Target, a bacterial plasmid stabilization protein: MYRIVLSERFQKELKKKIKQDPKLWQKVTKTLKLLSKDINHPSLRLHKLSGRNNWSVSVSKSYRIMINLDNGIIFCVKSGTHEEVY

Starting antibody Fv: VH: QVQLVQSGAEVKKPGASVKVSCKASGYTFTDYSIHWVRQAPGQGLEWMGYINSNSGNTKYAQNFQDRVTMTRDTSISTAYMELSRLRSDDTAVYYCARAESILTPVKYFDYWGQGTTVTVSS VL: DIVMSQSPSSLSASVGDRVTITCKSSQSLSRSGSEIENLAWYQQKPGKSPKLLIYWVDVRASGVPDRFSGSGSGTDFTLTISSLQPEDFATYYCQQSYSGYTFGQGTKLEIK

Structure prediction before any mutation:
Amino acid sequence: MYRIVLSERFQKELKKKIKQDPKLWQKVTKTLKLLSKDINHPSLRLHKLSGRNNWSVSVSKSYRIMINLDNGIIFCVKSGTHEEVY
Amino acid sequence: QVQLVQSGAEVKKPGASVKVSCKASGYTFTDYSIHWVRQAPGQGLEWMGYINSNSGNTKYAQNFQDRVTMTRDTSISTAYMELSRLRSDDTAVYYCARAESILTPVKYFDYWGQGTTVTVSS
Amino acid sequence: DIVMSQSPSSLSASVGDRVTITCKSSQSLSRSGSEIENLAWYQQKPGKSPKLLIYWVDVRASGVPDRFSGSGSGTDFTLTISSLQPEDFATYYCQQSYSGYTFGQGTKLEIK
């Protein structure tokens, strides 16, 4: 089970989006719990990004989280649409 | 529909113990913690502690540390709070409440049980 | 332990009024590197369990009317009801979860 750490940028972006779409919080928490338990789960749609150990995972069709993997820790770095993350 | 249903009212004498149950439904029980909050008549809300439904790990408020035990049974999605060595000032309504637990630094109580009245009198 | 102090302890207001309830923490709920302050507001009607209104200072919970709003940062926080309705007769509690879990003492709102 991976430990999850939320960056300041990620927290700021998340709060802004949740105020616009309250249902997003439930989807994000569900995704983060799955990510911690089973990082290879197909529904996460894990995609490699540029840079050392940078990946994206899917929350919904329109919302993804950029993560960095480091020694048993998952850092949530930023979030947004496909264009905003990639 | 998330629901927390608590056991019925209790009348106890000083020195006894009480065990209140909280049955959860409508969500994955092990994804949340169960917190216990009490309210004496005419008073505010007082946090007592929580149990992580997945791990069984507990944390208790300091003034309950030596008298409270929180447990859970994941097979029936039920949390329990037991308070021992009861005193008359333990007379209160006892609530269970759900909080998002396992991975988040953010804690608030989005669903509450209906409350269990515990009366301690001689 | 973080102490939460609410004011006023009680107030009376008329339907349609704007009502403001304040909550002060004994230490800052803000810290470097965190954009989320763990401050929530609950409504409790007589004989009922508390209901979540606001979390993270200013995010309305699902199903909460938009006349309820939250604001503040650091040690000073506010719940505002922009146009008071008869069903808003209740006691309101703030709650911090930055370090432990503590509630304000409550504010009883009576409607004239």

The site lay mainly on the target's helices. One stretch presented Glu8, Gln11 and Ile18 among Lys12, Lys15 and Lys19; another ran from Trp25 through Thr29 and Leu32 to Lys33 and Lys37. A strand contributed Ile4 and Leu6.

Binder residues are marked VH or VL, and numbering is sequential along each chain rather than by an antibody scheme. All structures and binding effects described here were computed, and none was measured. The starting Fv, which could not be placed reliably on the target, served as the first working design.

## VL I36K

The predicted effect of VL I36K on affinity was detrimental. The replacement put a positive charge in CDR-L1 where a branched hydrocarbon had been. Neither version had a dependable pose, so no contact could explain the difference. VL Ile36 was retained.

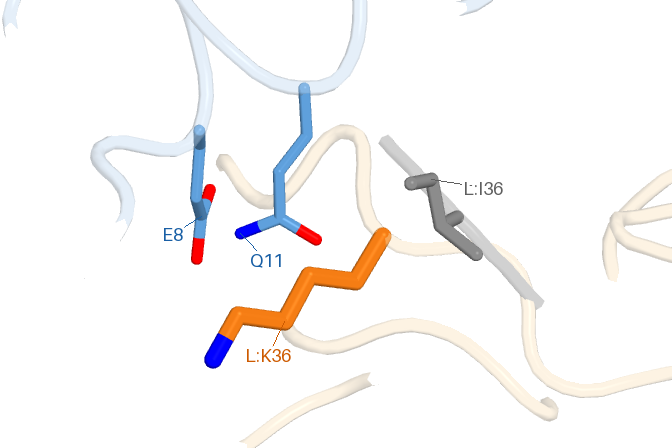
VL I36K with target Glu8 and Gln11, the old side chain in gray, the new in orange and target residues in blue. Only one of the repeated predictions is pictured each time, with dashes for its possible hydrogen bonds; some don't hold up in repeat predictions, and the text doesn't count them.

## VL E35Y

For the VL E35Y mutant, predicted binding strength grew greatly. A well-defined complex emerged, in which this CDR-L1 tyrosine packed against target Gln11, Lys12 and Lys15 while its backbone hydrogen-bonded to Gln11. An aromatic ring offers a broad face to the methylene groups of lysine, which may have helped seat the loop. The mutant became the working design.

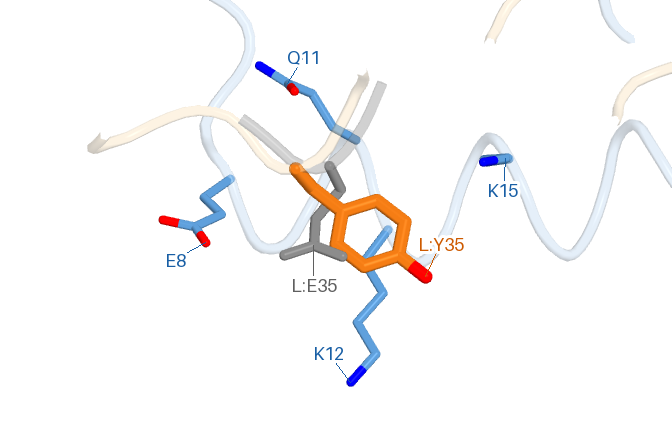
VL E35Y with target Glu8, Gln11, Lys12 and Lys15.

## VL I36F

Carrying VL I36F, the modelled complex appeared more stable than that of the working design. Phenylalanine preserved the isoleucine's packing and backbone hydrogen bond with target Gln11, and also reached Lys15. Elsewhere, VH Leu103 gained contact with target Lys33, VL Val59 with Ile18, and VL Ser62 with Pro22. The second ring probably extended the nonpolar surface around target Lys15. The replacement was carried forward.

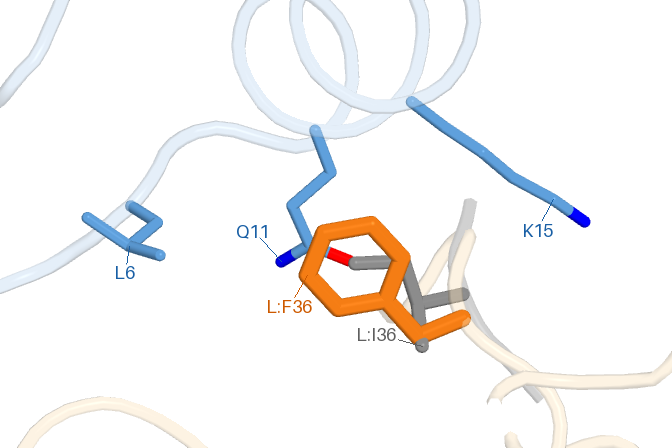
VL I36F with target Leu6, Gln11 and Lys15.

## VL D58E

The binding prediction for VL D58E was a large loss. The CDR-L2 aspartate had formed salt bridges with target Lys15 and Lys19, whereas the mutant could not be positioned with confidence. Since glutamate keeps the charge and adds only a methylene, the placement of the carboxylate seemed critical. VL Asp58 stayed.

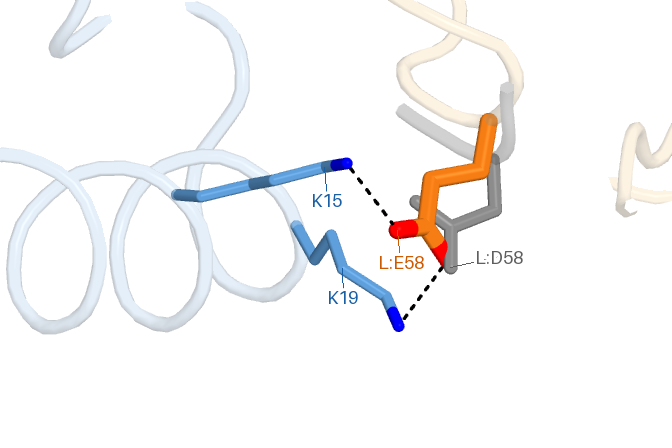
VL D58E with target Lys15 and Lys19.

## VH D31A

Against the working design, VH D31A was predicted to lose heavily on binding. Alanine at this CDR-H1 position still lay against target Lys33 but could not maintain the aspartate's salt bridge to Lys37. Other contacts shifted: VH Leu103 exchanged target Lys33 for Trp25, and VL Tyr35 traded its packing against Lys15 for a backbone hydrogen bond. The ion pair may have helped hold the whole Fv in register. The replacement was discarded.

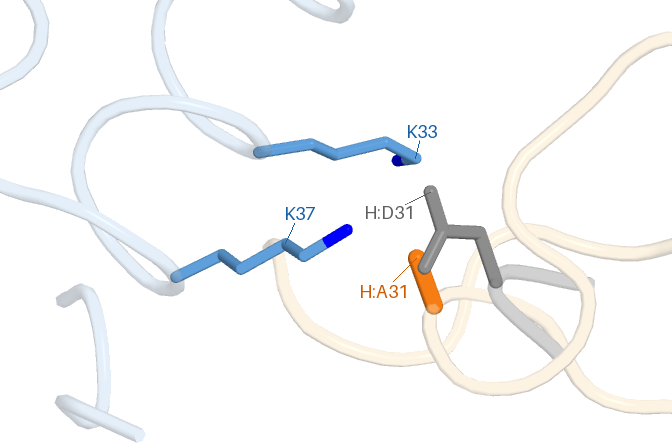
VH D31A with target Lys33 and Lys37.

## VL V59Y

The computed effect of VL V59Y on affinity was strongly detrimental. The CDR-L2 valine had nestled among target Lys15, Ile18 and Lys19; with tyrosine, no reliable pose remained. A space suited to a compact side chain plausibly could not accept the ring. VL Val59 was kept.

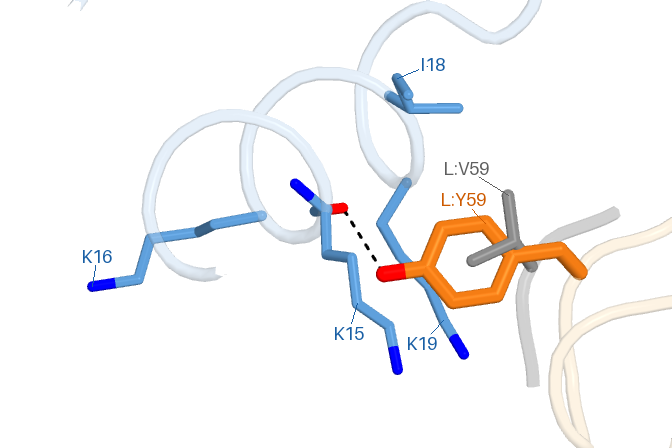
VL V59Y with target Lys15, Lys16, Ile18 and Lys19.

## VL F36E

For the VL F36E mutant, expected binding strength shrank sharply. Glutamate only grazed target Gln11, giving up the phenylalanine's backbone hydrogen bond and its packing against Gln11 and Lys15. VL Tyr35 also lost target Lys15, and VL Val59 lost Ile18. New CDR-H3 contacts with target Ile4, Leu6 and Trp25 did not compensate. Together with the earlier lysine mutant, this suggested that the position preferred nonpolar surface to a charge of either sign. VL Phe36 remained.

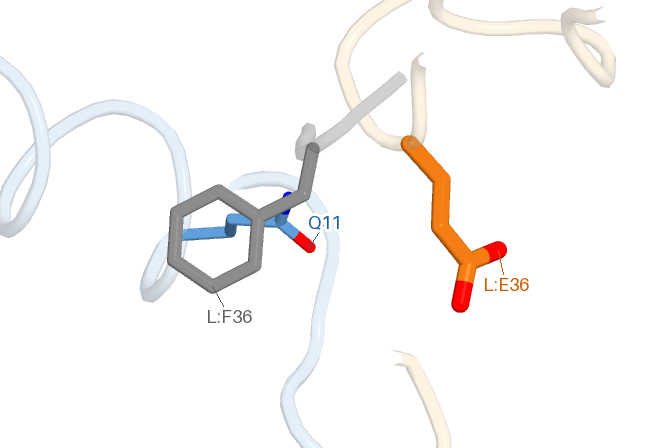
VL F36E with target Gln11, the old binder superimposed on the new pose.

## VL S34R

With VL S34R, the modelled complex appeared less stable than that of the working design. The CDR-L1 serine had only brushed target Glu8 and Gln11, and arginine found no lasting partner. VL Phe36 lost its backbone hydrogen bond to target Gln11 and VL Val59 lost contact with Ile18, although VL Trp56 gained packing against Lys15. The bulky cation may have disturbed its neighbors, and it was not kept.

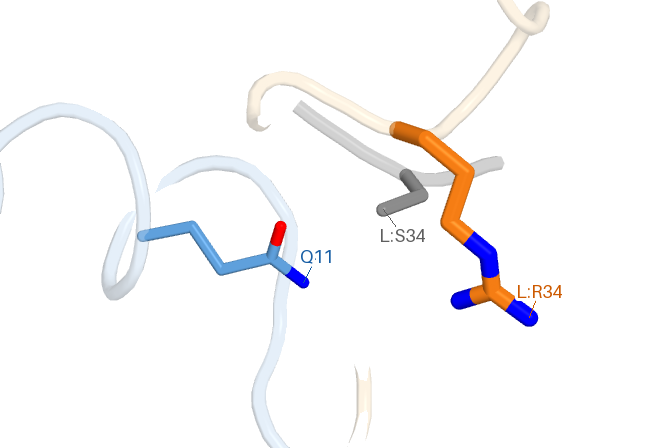
VL S34R with target Gln11.

## VL Y35E

The binding prediction for VL Y35E, a return to the starting residue, was a loss. Glutamate retained the backbone hydrogen bond to target Gln11 and the packing against Gln11 and Lys12, but no longer covered Lys15. The adjacent VL Phe36 also lost its hydrogen bond to target Gln11. No salt bridge appeared despite the nearby lysines, which supported a packing role for this position. VL Tyr35 stayed.

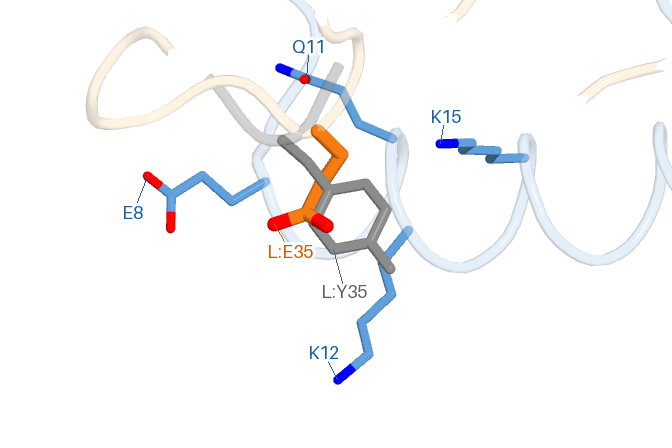
VL Y35E with target Glu8, Gln11, Lys12 and Lys15.

## VL D58P

Against the working design, VL D58P lost by a wide margin in predicted binding. Proline removed the carboxylate that had bridged target Lys15 and Lys19, and the complex no longer had a dependable pose. Backbone restriction may have contributed, but both replacements at this position pointed to a need for aspartate's particular charge and reach. The working design was unchanged.

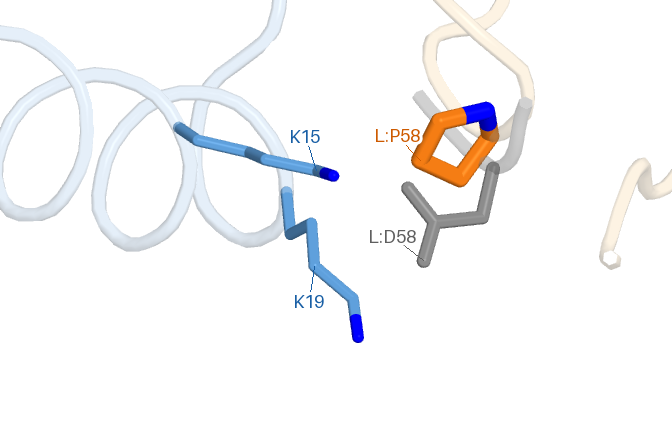
VL D58P with target Lys15 and Lys19.

## VH Y108D

The expected effect of VH Y108D on affinity was severely detrimental. The CDR-H3 tyrosine had hydrogen-bonded to target Trp25, and the mutant could not be placed reliably. Aspartate was probably too short to preserve that bond, and the missing ring may also have supported the loop. VH Tyr108 was retained.

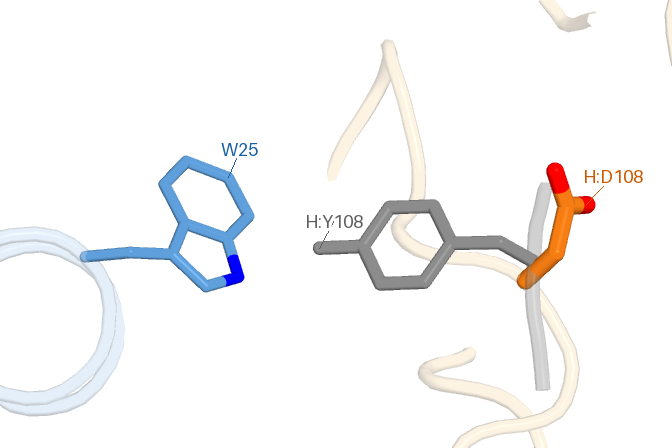
VH Y108D with target Trp25.

## VL Y35Q

For the VL Y35Q mutant, computed binding strength shrank. Glutamine kept the contacts with target Gln11 and Lys12 and added a hydrogen bond to Glu8. As with glutamate, however, packing against target Lys15 disappeared, along with the hydrogen bond from VL Phe36 to Gln11. VH Leu103 also shifted from target Lys33 to Trp25. An extra polar contact apparently could not substitute for the ring, and VL Tyr35 remained.

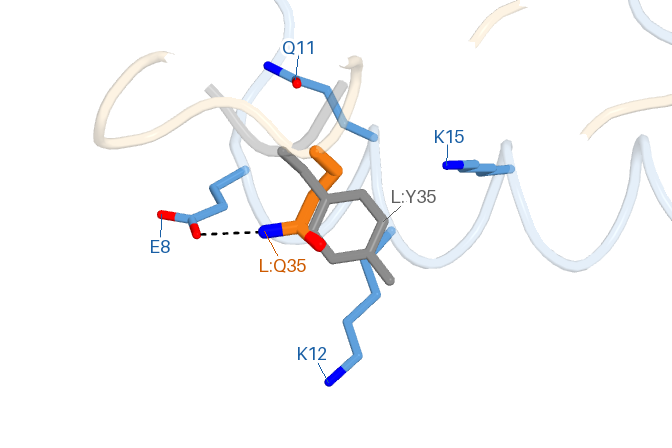
VL Y35Q with target Glu8, Gln11, Lys12 and Lys15.

## VH P105F

Carrying VH P105F, the modelled complex appeared far more stable than that of the working design. The CDR-H3 proline had made no persistent contact, whereas phenylalanine packed against target Leu6. VH Val106 now met target Trp25, and VH Asp31 added a salt bridge to Lys33, while VH Leu103 released Ile4 and VL Ser62 released Pro22. The gain plausibly came from covering hydrophobic surface, perhaps helped by freeing the loop from proline's constraint. The mutant became the working design.

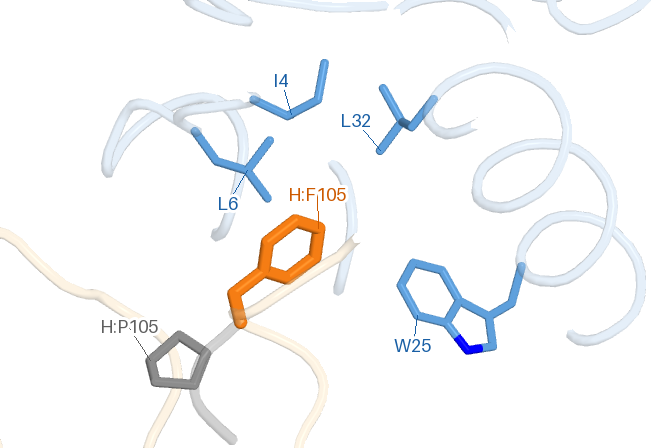
VH P105F with target Ile4, Leu6, Trp25 and Leu32.

## VL V59R

The binding prediction for VL V59R was a large loss. Arginine still touched target Ile18 and hydrogen-bonded to its backbone, but gave up the valine's packing against Lys15 and Lys19. In CDR-L1, VL Ser34 and VL Phe36 lost hydrogen bonds to target Gln11. Since tyrosine had also fared poorly here, excess size was the likely shared cause, possibly compounded by repulsion from the lysines. VL Val59 stayed.

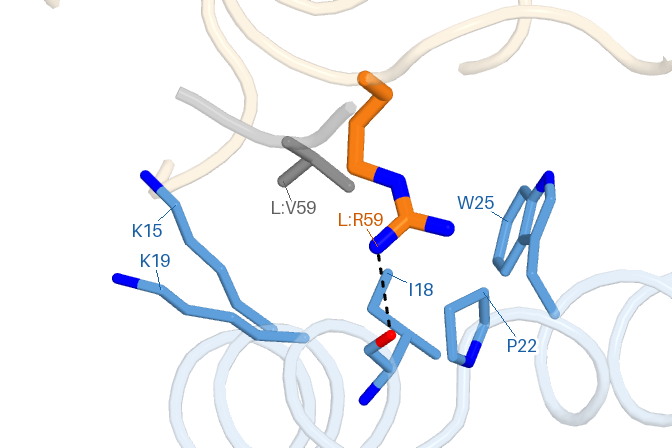
VL V59R with target Lys15, Ile18, Lys19, Pro22 and Trp25.

## VL S99Y

Against the working design, VL S99Y roughly tied in predicted binding. Neither side chain at this CDR-L3 position engaged the target consistently, which probably explained the tolerance. A new contact between VL Phe36 and target Leu6 brought no evident advantage, and the replacement was not carried forward.

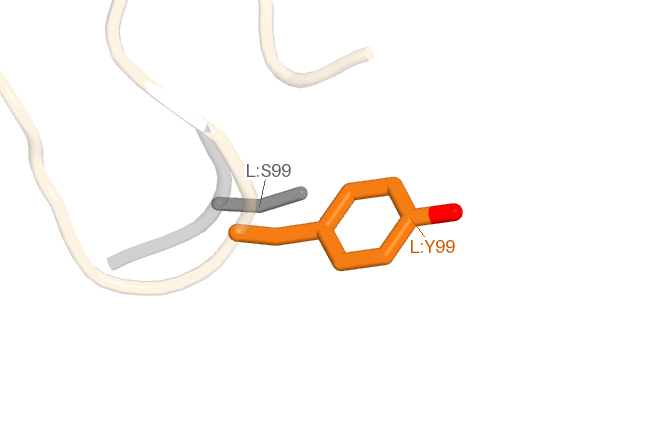
VL S99Y, with no target residue near enough to be drawn.

## The final design

The best design combined VL E35Y/I36F with VH P105F. It had a confidently modelled interface and was predicted to bind far better than the starting Fv.

Final sequences: VH: QVQLVQSGAEVKKPGASVKVSCKASGYTFTDYSIHWVRQAPGQGLEWMGYINSNSGNTKYAQNFQDRVTMTRDTSISTAYMELSRLRSDDTAVYYCARAESILTFVKYFDYWGQGTTVTVSS VL: DIVMSQSPSSLSASVGDRVTITCKSSQSLSRSGSYFENLAWYQQKPGKSPKLLIYWVDVRASGVPDRFSGSGSGTDFTLTISSLQPEDFATYYCQQSYSGYTFGQGTKLEIK

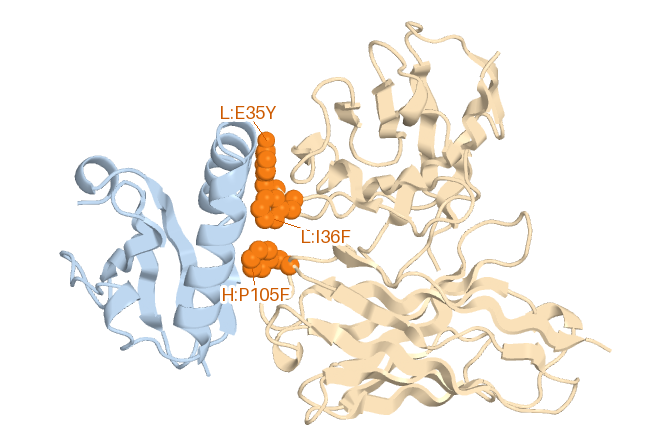
The whole final complex, with the target in pale blue, the binder in pale orange and the side chains of VL E35Y/I36F and VH P105F as orange spheres.

## What the target asked of a binder

The predictions favored aromatic side chains in two places. VL Tyr35 and VL Phe36 covered the helix around target Gln11 and hydrogen-bonded to it through their backbones, while VH Phe105 reached the hydrophobic target Leu6. A further aromatic residue, VH Tyr108, supplied a hydrogen bond to target Trp25.

They also favored short acidic side chains at two lysine pairs: VL Asp58 at target Lys15 and Lys19, and VH Asp31 at target Lys33 and Lys37. Beside the first, the compact VL Val59 fitted against target Ile18. VH Tyr32, VH Glu100, VH Ile102 and VH Leu103 surrounded target Lys33, and VL Trp56 and VH Val106 lay against target Trp25, although none of these was tested by replacement.

The predictions disfavored charged replacements at VL positions 34 to 36, glutamine in place of VL Tyr35, bulky residues at VL position 59, and the loss of VH Tyr108 or either bridging aspartate. Even lengthening VL Asp58 to glutamate was costly. On this lysine-rich surface, negative charge appeared useful where it formed a well-placed salt bridge, and every predicted gain came from introducing an aromatic ring that touched the target.